The target is Probable zinc-binding domain-containing protein.

Target sequence: MSTGGHSVSYQDKTIKCRDCGQDFVFSASEQQFFAEKGFTNEPKRCPTCRRAKRDSTSSAQGNQRTW

Starting nanobody, numbered sequentially along the chain: QVQLVESGGGLVQPGGSLRLSCAASGSTSYRILDGWYRQAPGKQRELVAHINYNGNTRYADSVKGRFTISRDNAKNTVYLQMNSLKPEDTAVYYCNEMRFYIDDDGEYDGDYEESWGQGTQVTVSS

Predicted starting complex, target first:
């Protein structure tokens, strides 16, 4: 087990989904994993709304490329 | 589905150099974190270096000053330049890519993918 480089204060964090307003958990483990990767952004949508947005945009928007 | 293909491994003398390459297929609409990991026989896989979407890099203490990670976005390829190689650098080296899905506002929505290459052997013989 590696204990070096462990940051203080990672606790499960409740985030309010930007789309539906329901709370979801951004776990302490995921926070630590992202910190190790140097990724500082937090999720803004619950898993359900991520899936729904992906379904609704599958034809056009976030995936449309001329490539 | 993203495919990662490593190349550049081999047998080298102590003090020598190798450059590993990791070519990826896929789109460029995501924020991407690329990394190299290694696993020596009987040891756990460990981080060697990573480079994030801003170009910021991080290195394991054991390789700082000797290894350099870089990325050619036009070729969708990540490199690990390994200089001053030592026998303890002998391992299978794996490339890794995290793809963080970004919405219309440039914000992370919560989904990500992770991909691993098959690995390339690096052997530093004394």
């Amino acid at each position: 087990m590696s204990t070096g480089g462990h940051s203080v204060s990672y606790q499960d964090k409740t985030i309010k989904c930007r789309d539906c307003g329901q709370d979801f958990v951004f776990s302490a483990s995921e926070q630590q994993f992202f910190a190790e990767k140097g990724f500082t952004n937090e999720p803004k949508r619950c898993p359900t709304c991520r899936r729904a947005k992906r379904d609704s945009t599958s034809s056009a928007q976030g995936n449309q490329r001329t490539w | 589905q993203v495919q990662l293909v490593e190349s550049g491994g081999g047998l080298v003398q102590p003090g020598g150099s190798l450059r590993l390459s990791c070519a990826a297929s896929g789109s460029t609409s995501y924020r991407i974190l690329d990394g190299w990991y290694r696993q020596a026989p009987g040891k756990q896989r460990e981080l060697v270096a990573h480079i994030n979407y801003n170009g910021n890099t991080r290195y394991a203490d054991s390789v700082k000053g000797r290894f350099t990670i870089s990325r050619d976005n036009a070729k969708n390829t990540v490199y690990l330049q390994m200089n001053s190689l030592k026998p303890e650098d002998t391992a299978v080296y794996y490339c890794n890519e995290m793809r963080f899905y970004i919405d219309d506002d440039g914000e992370y929505d919560g989904d990500y993918e992770e991909s691993w290459g098959q690995g390339t052997q690096v052997t530093v013989s004394s």

Every structure and outcome here comes from computation, not from measurements of binding.

## Round 1

Problem. The starting nanobody, our template, receives Ser27Gly, Ser29Ala, Phe100Gly and Tyr108Glu. The CDR1 serines make no steady contact. In CDR3, both rings rest against target Phe34 and Phe39, and Tyr108 also reaches target Asn41, Glu42 and Pro43. What happens?

Solution. The edits are predicted to impair binding and are dropped. No reliable pose emerges, probably because glycine and glutamate cannot cover the target's aromatic patch.

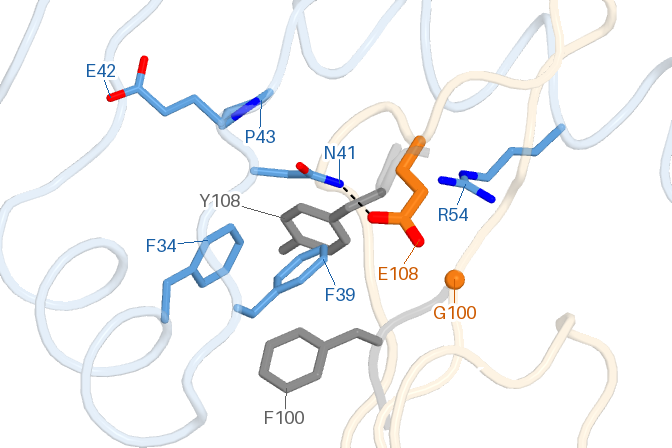
Tyr108Glu and Phe100Gly near target Phe34, Phe39 and Pro43, with old side chains gray, new ones orange and target residues blue. In every panel, a dashed line is a polar contact in that particular model; the description keeps to bonds found in a majority of the models.

## Round 2

Problem. Binder Asp104 has no steady partner, while Gly110's backbone hydrogen-bonds to target Arg50. How do Asp104Glu and Gly110Ala fare?

Solution. The pair is predicted to impair binding, so the template stays. The pose becomes uncertain. Alanine may restrict a backbone shape that glycine allows, though neither edit is tested alone.

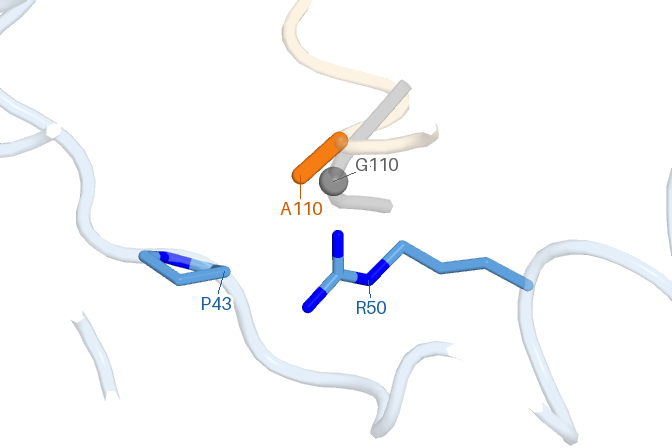
Gly110Ala near target Pro43 and Arg50.

## Round 3

Problem. Binder Asp109 makes backbone hydrogen bonds to target Arg45 and Arg50 and a salt bridge to target Arg54. Binder Tyr112 lies against target Phe33 and Phe34. What follows from Asp109Pro and Tyr112Lys?

Solution. Both are discarded, as the combination is predicted to impair binding. No dependable pose remains. Proline lacks both a charge and a backbone NH, and lysine may be unwelcome near the target's arginines.

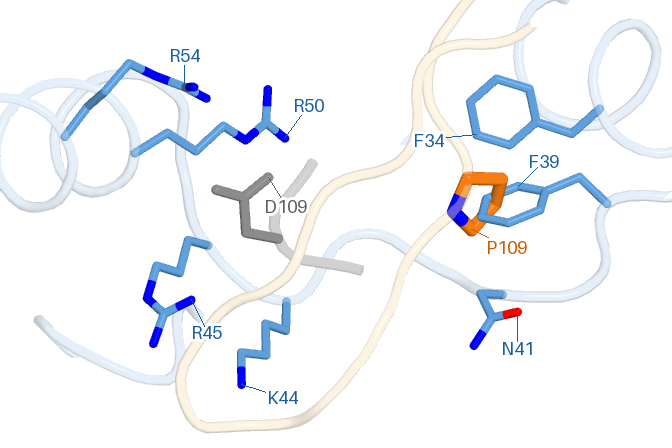
Asp109Pro, laid onto the template's pose, near target Arg45, Arg50 and Arg54.

## Round 4

Problem. Tyr108Asp, Asp109Gly and Gly110Ser alter the binder stretch that runs from target Phe34 and Phe39 to target Arg45, Arg50 and Arg54. What is the effect?

Solution. This set is predicted to impair binding and is not kept. The binder cannot be placed with confidence, plausibly because ring packing and a salt bridge disappear together.

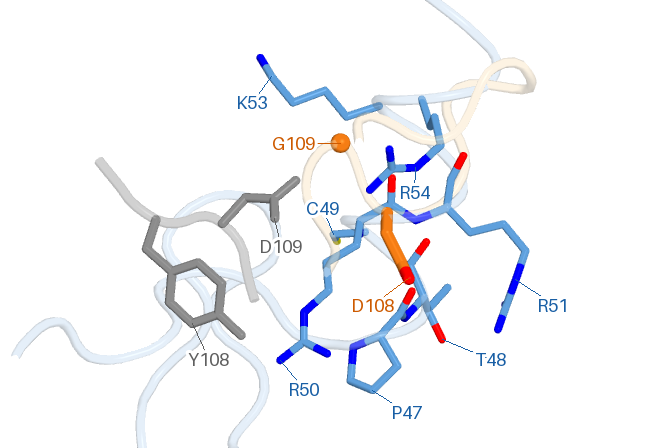
Tyr108Asp and Asp109Gly, laid onto the template's pose, with target Arg50, Lys53 and Arg54.

## Round 5

Problem. Binder Ser29 has no steady contact, and Met98 leans on target Phe33. What do Ser29Asp and Met98Leu do?

Solution. Predicted binding is essentially unchanged, and the template stands. Asp29 grazes target Trp67, while Leu98 meets target Phe33 and Lys37. Leucine seems an adequate hydrophobic substitute for methionine.

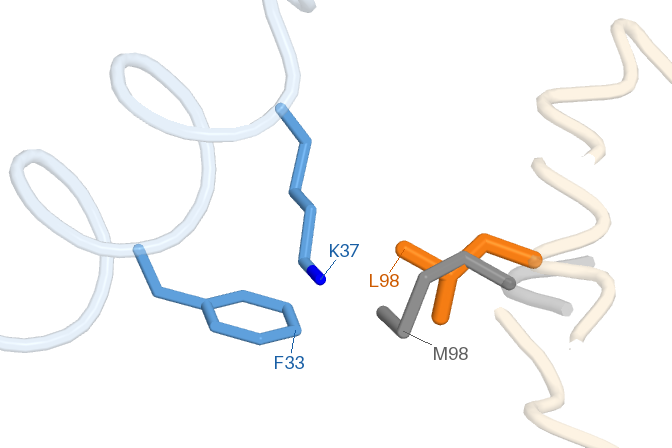
Met98Leu beside target Phe33 and Lys37.

## Round 6

Problem. CDR3 receives Met98Leu, Tyr101Trp, Ile102Val and Tyr108Phe. Met98 touches target Phe33, Tyr101 touches target Arg54, Ile102 has no steady partner, and Tyr108 covers the target's Phe34–Pro43 patch. What results?

Solution. Together they are predicted to improve binding, giving a new template. Leu98 adds target Lys37, Trp101 keeps target Arg54, and Val102 stays free. Phe108 contacts target Phe33, Phe34 and Phe39, and its backbone hydrogen-bonds to target Asn41.

The pose shifts: binder Asp34 and Tyr53 replace Leu33 and Tyr37 at target Lys37, and binder Asp104 gains target Arg45. Phenylalanine may nestle better among nonpolar rings, and tryptophan offers arginine a broader face, but neither change is isolated.

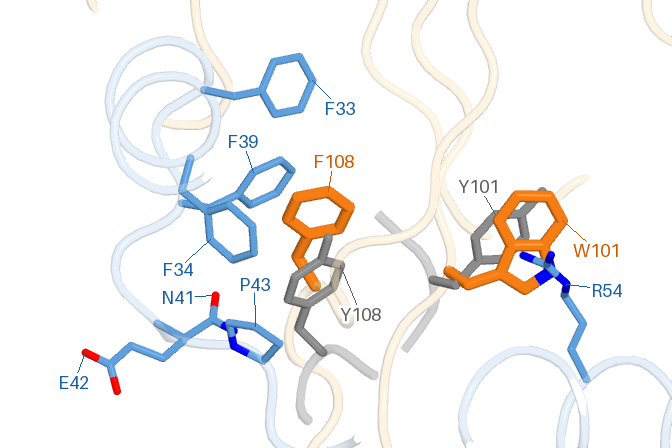
Tyr108Phe and Tyr101Trp with target Phe33, Phe34, Phe39 and Arg54.

## Round 7

Problem. Binder Leu98 contacts target Phe33 and Lys37, Trp101 meets target Arg54, and Asp109 holds target Arg50. How do Leu98Met, Trp101Gly and Asp109Gln compare?

Solution. They are predicted to impair binding severely and are dropped. No credible pose is found. Methionine served earlier, so losing a ring and a negative charge beside the arginines is the likelier cause.

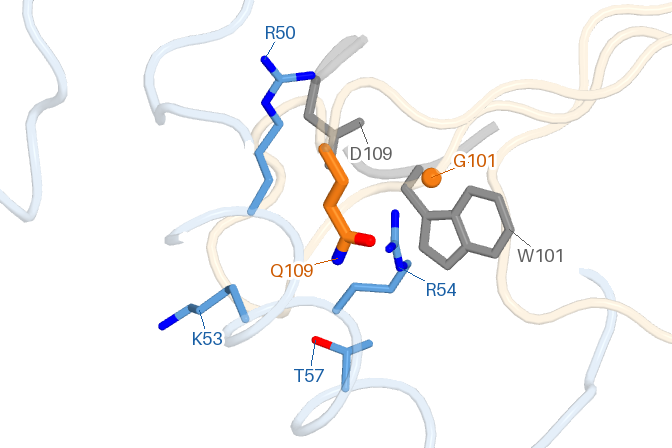
Asp109Gln and Trp101Gly near target Arg50 and Arg54.

## Round 8

Problem. His50 in CDR2 brushes target Glu36 and Lys37, and binder Asp104 forms salt bridges with target Arg45 and Lys53. What comes of His50Lys and Asp104Gln?

Solution. The template is retained, since these edits are predicted to impair binding. Lys50 gains a salt bridge to target Glu36, but neutral Gln104 only skims its former partners. The new charge pair apparently fails to repay that loss.

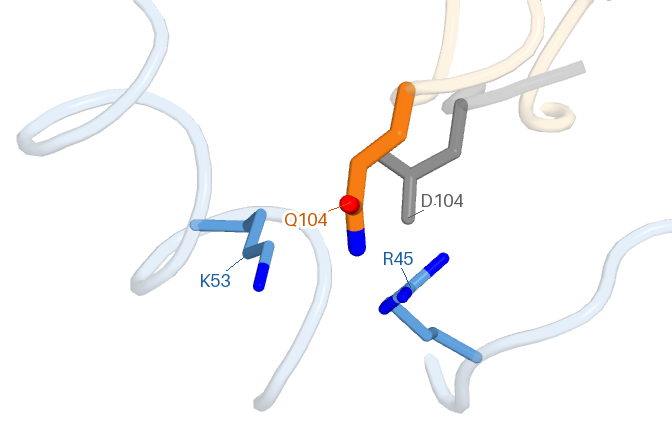
Asp104Gln with target Arg45 and Lys53.

## Round 9

Problem. Consider Ser29Asp, Trp101Tyr, Glu107Tyr and Phe108Tyr. Ser29 is free, Trp101 meets target Arg54, Glu107 touches target Asn41 and pairs with target Lys44, and Phe108 sits among the target's phenylalanines. What changes?

Solution. The variant is predicted to impair binding sharply and is set aside. Its pose is unresolved. Asp29, Tyr101 and Tyr108 all appeared in earlier docked designs, which casts suspicion on losing Glu107's charge.

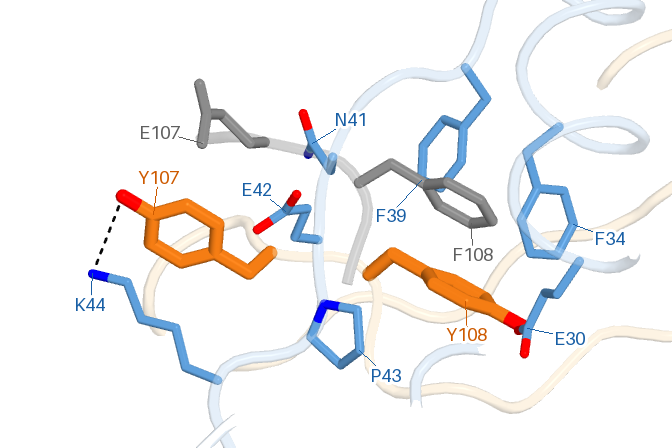
Phe108Tyr and Glu107Tyr near target Phe34, Phe39 and Lys44.

## Round 10

Problem. Binder His50 lightly touches target Glu36 and Lys37, Trp101 rests on target Arg54, and Asp111 forms salt bridges with target Arg50 and Arg54. What about His50Leu, Trp101Tyr and Asp111Glu?

Solution. These are predicted to impair binding, so none is kept. In a shifted pose, Leu50 grazes target Lys37 and Tyr101 keeps target Arg54. Glu111 touches both arginines without salt bridges, suggesting that side-chain length matters as well as charge.

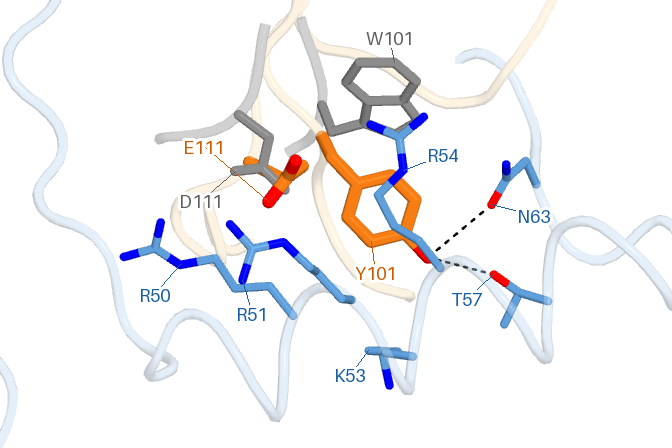
Asp111Glu and Trp101Tyr with target Arg50 and Arg54.

## Round 11

Problem. Binder Asp34, Asn52 and Tyr53 engage target Lys37, the latter two also touching target Gly38 and Phe39, respectively. Binder Asp109 holds target Arg50. How do Asp34Glu, Asn52Asp, Tyr53Trp and Asp109Tyr perform?

Solution. The set is predicted to impair binding greatly and is abandoned. No trustworthy pose survives. Disturbing the lysine site and the arginine site at once may be too much.

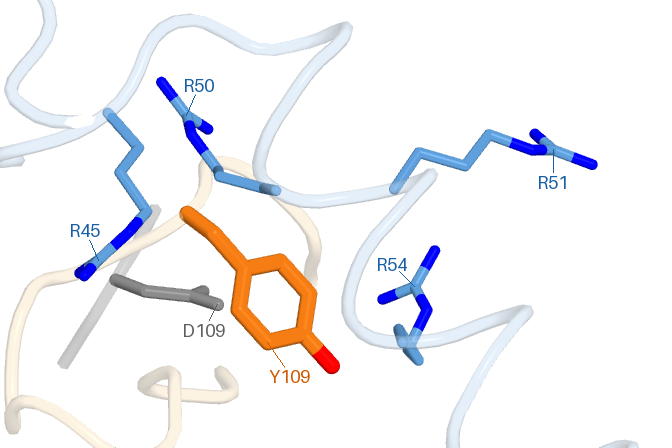
Asp109Tyr, laid onto the template's pose, near target Arg45, Arg50 and Arg54.

## Round 12

Problem. Binder Arg31 and Asn56 lack steady contacts, Phe108 occupies the target's aromatic patch, and Tyr112 touches target Phe33. What do Arg31Ile, Asn56Ile, Phe108Tyr and Tyr112Gly bring?

Solution. They are predicted to impair binding heavily, and the template stays. Docking becomes uncertain. Altered packing around target Phe33 could contribute, but the contacts identify no single cause.

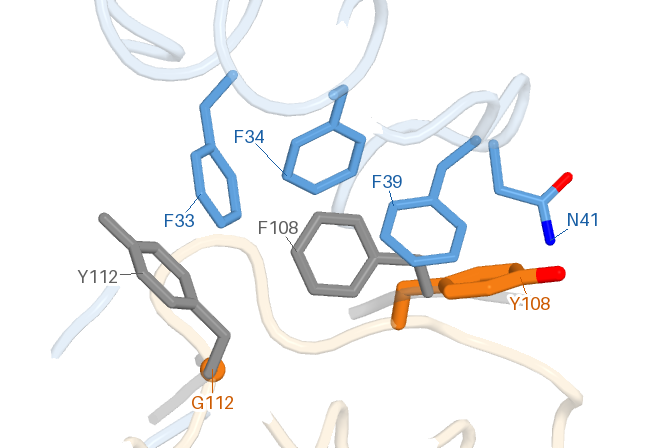
Phe108Tyr and Tyr112Gly near target Phe33, Phe34 and Phe39.

## Round 13

Problem. Binder Gly106 has no steady partner, Glu107 pairs with target Lys44, and Phe108 contacts the target's phenylalanines. How does the loop respond to Gly106Asp, Glu107Asp and Phe108Tyr?

Solution. The trio is predicted to impair binding substantially and is dropped. There is no convincing pose. Reduced flexibility, a shorter acid or the added hydroxyl could each be responsible.

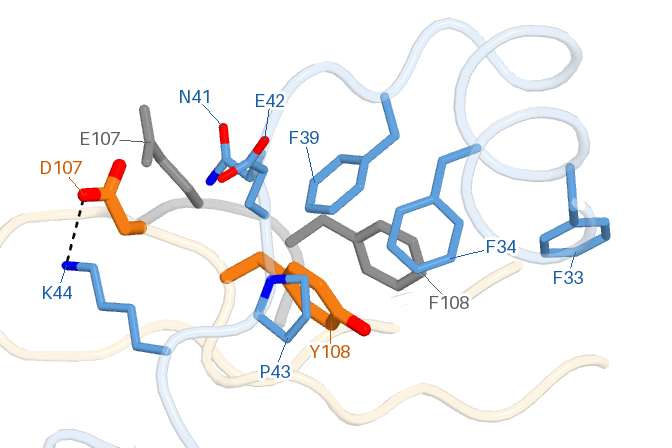
Phe108Tyr and Glu107Asp near target Phe34, Phe39 and Lys44.

## Round 14

Problem. Tyr30 in CDR1 makes no steady contact. Tyr53 in CDR2 touches target Phe39 and shares a backbone hydrogen bond with target Lys37. What follows from Tyr30Arg and Tyr53Ser?

Solution. The pair is predicted to improve binding and becomes the template. Arg30 remains free, and Ser53 grazes target Trp67. As the pose shifts, binder Leu33 and Tyr37 regain target Lys37, Asp34 loses it, and Asn52 meets target Trp67. The smaller serine may permit this reseating, though Arg30's share is unknown.

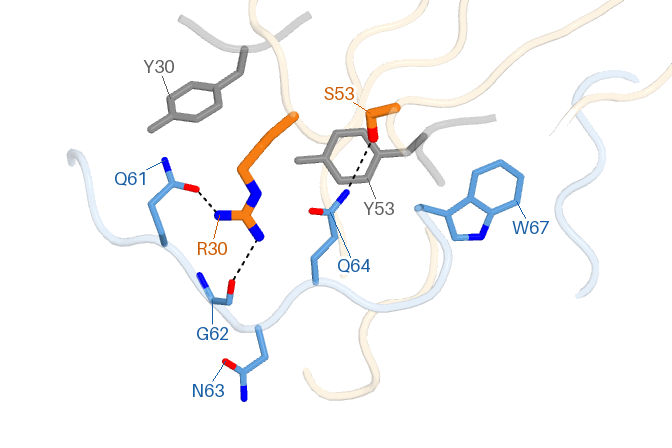
Tyr53Ser and Tyr30Arg, with the old binder laid onto the new pose, near target Asn63 and Trp67.

## Round 15

Problem. Binder Asp104 pairs with target Arg45 and Lys53, while Tyr112 touches target Phe33. What is the effect of Asp104Leu and Tyr112His?

Solution. They are predicted to impair binding markedly and are not retained. His112 keeps target Phe33, but Leu104 only brushes target Lys53 and Asp55. The pose moves, and binder Asp103 switches from target Lys44 to Arg45. As with Gln104, the missing charge is a likely cost.

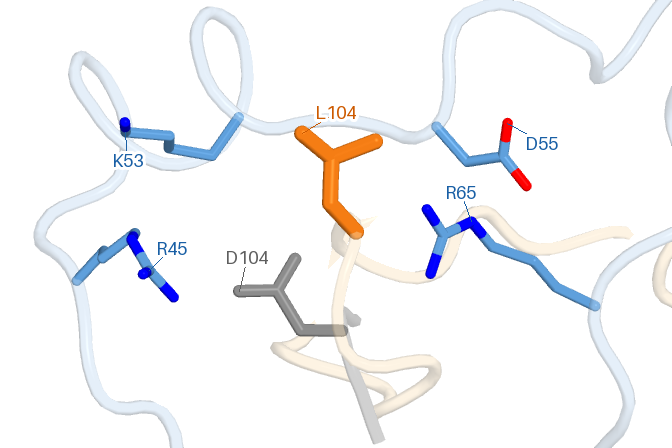
Asp104Leu near target Arg45, Lys53 and Asp55.

## Round 16

Problem. Binder Ser53 grazes target Trp67, Asn56 is free, Asn96 hydrogen-bonds to target Lys37, and Leu98 contacts target Phe33, Lys37 and Phe39. What do Ser53Met, Asn56Ile, Asn96Gly and Leu98Val do?

Solution. This combination is predicted to impair binding strongly, leaving the template in place. Met53 engages target Lys37, Gly38 and Phe39, but Ile56 and Gly96 have no steady partners, and Val98 keeps only target Lys37. The shifted pose again trades binder Leu33 and Tyr37 for Asp34 at that lysine. Valine is probably too short to reach the rings, and losing Asn96's hydrogen bond may add to the cost.

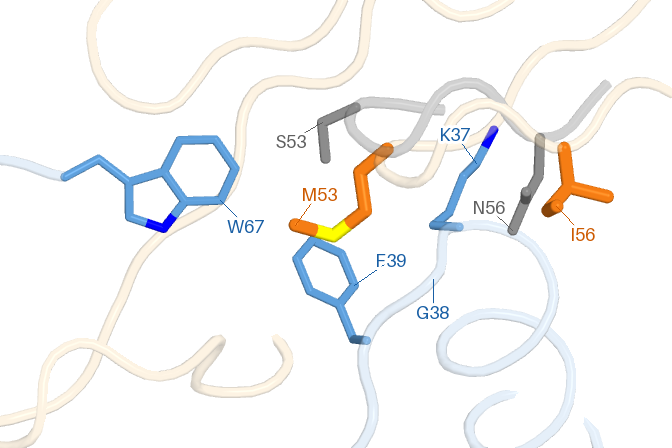
Ser53Met and Asn56Ile, with the old binder laid onto the new pose, near target Lys37, Gly38 and Phe39.

## Round 17

Problem. Binder Arg31 skims target Asn63, and Tyr112 lies against target Phe33. How do Arg31Lys and Tyr112Glu turn out?

Solution. The two are predicted to impair binding considerably and are discarded. No reliable pose is obtained. A charge beside target Phe33 may be costly, though these modest contacts hardly explain so large an effect.

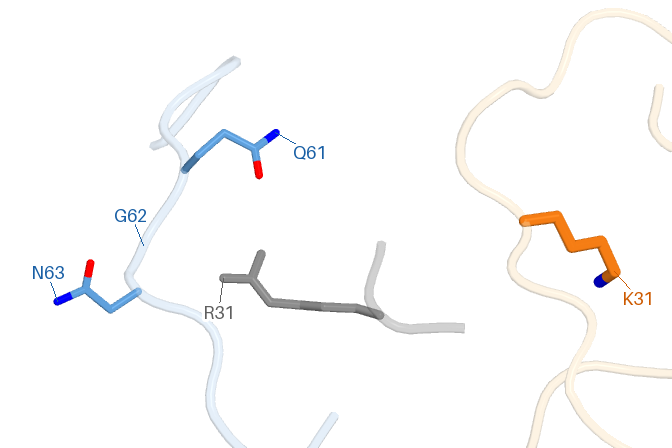
Arg31Lys, laid onto the template's pose, near target Gln61, Gly62 and Asn63.

## Round 18

Problem. Binder Ser29 is free, Phe100 contacts target Phe39 and Trp67, and Tyr112 touches target Phe33. What results from Ser29Asn, Phe100Tyr and Tyr112Gly?

Solution. The edits are predicted to improve binding and are kept. Tyr100 retains target Phe39, while Asn29 and Gly112 make no steady contact. In the shifted pose, binder Glu114 reaches target Phe33, Tyr37 hydrogen-bonds to target Glu36, and Asp103 lies against target Lys44. Glycine may make room for this arrangement. It accompanied the opposite outcome in round 12, so context appears to matter.

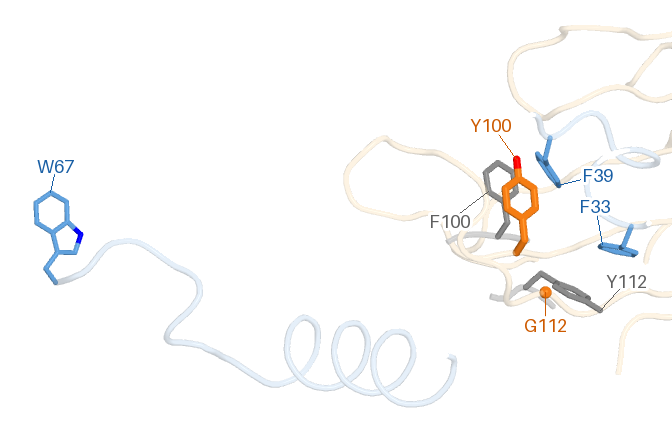
Phe100Tyr and Tyr112Gly with target Phe33, Phe39 and Trp67.

## What the target wants

The best design combines the edits of rounds 6, 14 and 18. Its interface is modelled with confidence, and it is predicted to improve binding greatly over the start.

Final sequence: QVQLVESGGGLVQPGGSLRLSCAASGSTNRRILDGWYRQAPGKQRELVAHINSNGNTRYADSVKGRFTISRDNAKNTVYLQMNSLKPEDTAVYYCNELRYWVDDDGEFDGDGEESWGQGTQVTVSS

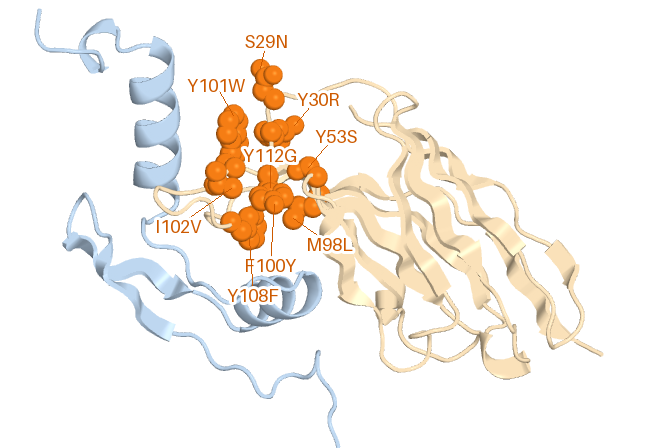
The final complex, with the target pale blue, the binder pale orange and side chains that differ from the start as orange spheres.

The predictions favor a CDR3 that combines hydrophobic and acidic side chains. Binder Leu98, an aromatic ring at 100 and Phe108 cover the target's Phe33, Phe34 and Phe39 patch, while Trp101 lies against target Arg54. Binder Asp103 and Asp105 pair with target Lys44, Asp104 with target Arg45, and Asp109 and Asp111 hold target Arg50 and Arg54.

Target Lys37 is best served by nonpolar contact from binder Leu33, His50 and Leu98, hydrogen bonds from Tyr37 and Asn96, and a salt bridge from Glu114. Small residues can suit binder positions 53 and 112.

The predictions disfavor neutralizing binder Asp104, replacing Asp109, Glu107 or Gly110, lengthening Asp111, shortening Leu98, stripping the rings from 100, 101 or 108, and charging position 112. They also lean against restoring Tyr108. Because edits always came in groups, each of these preferences remains an inference.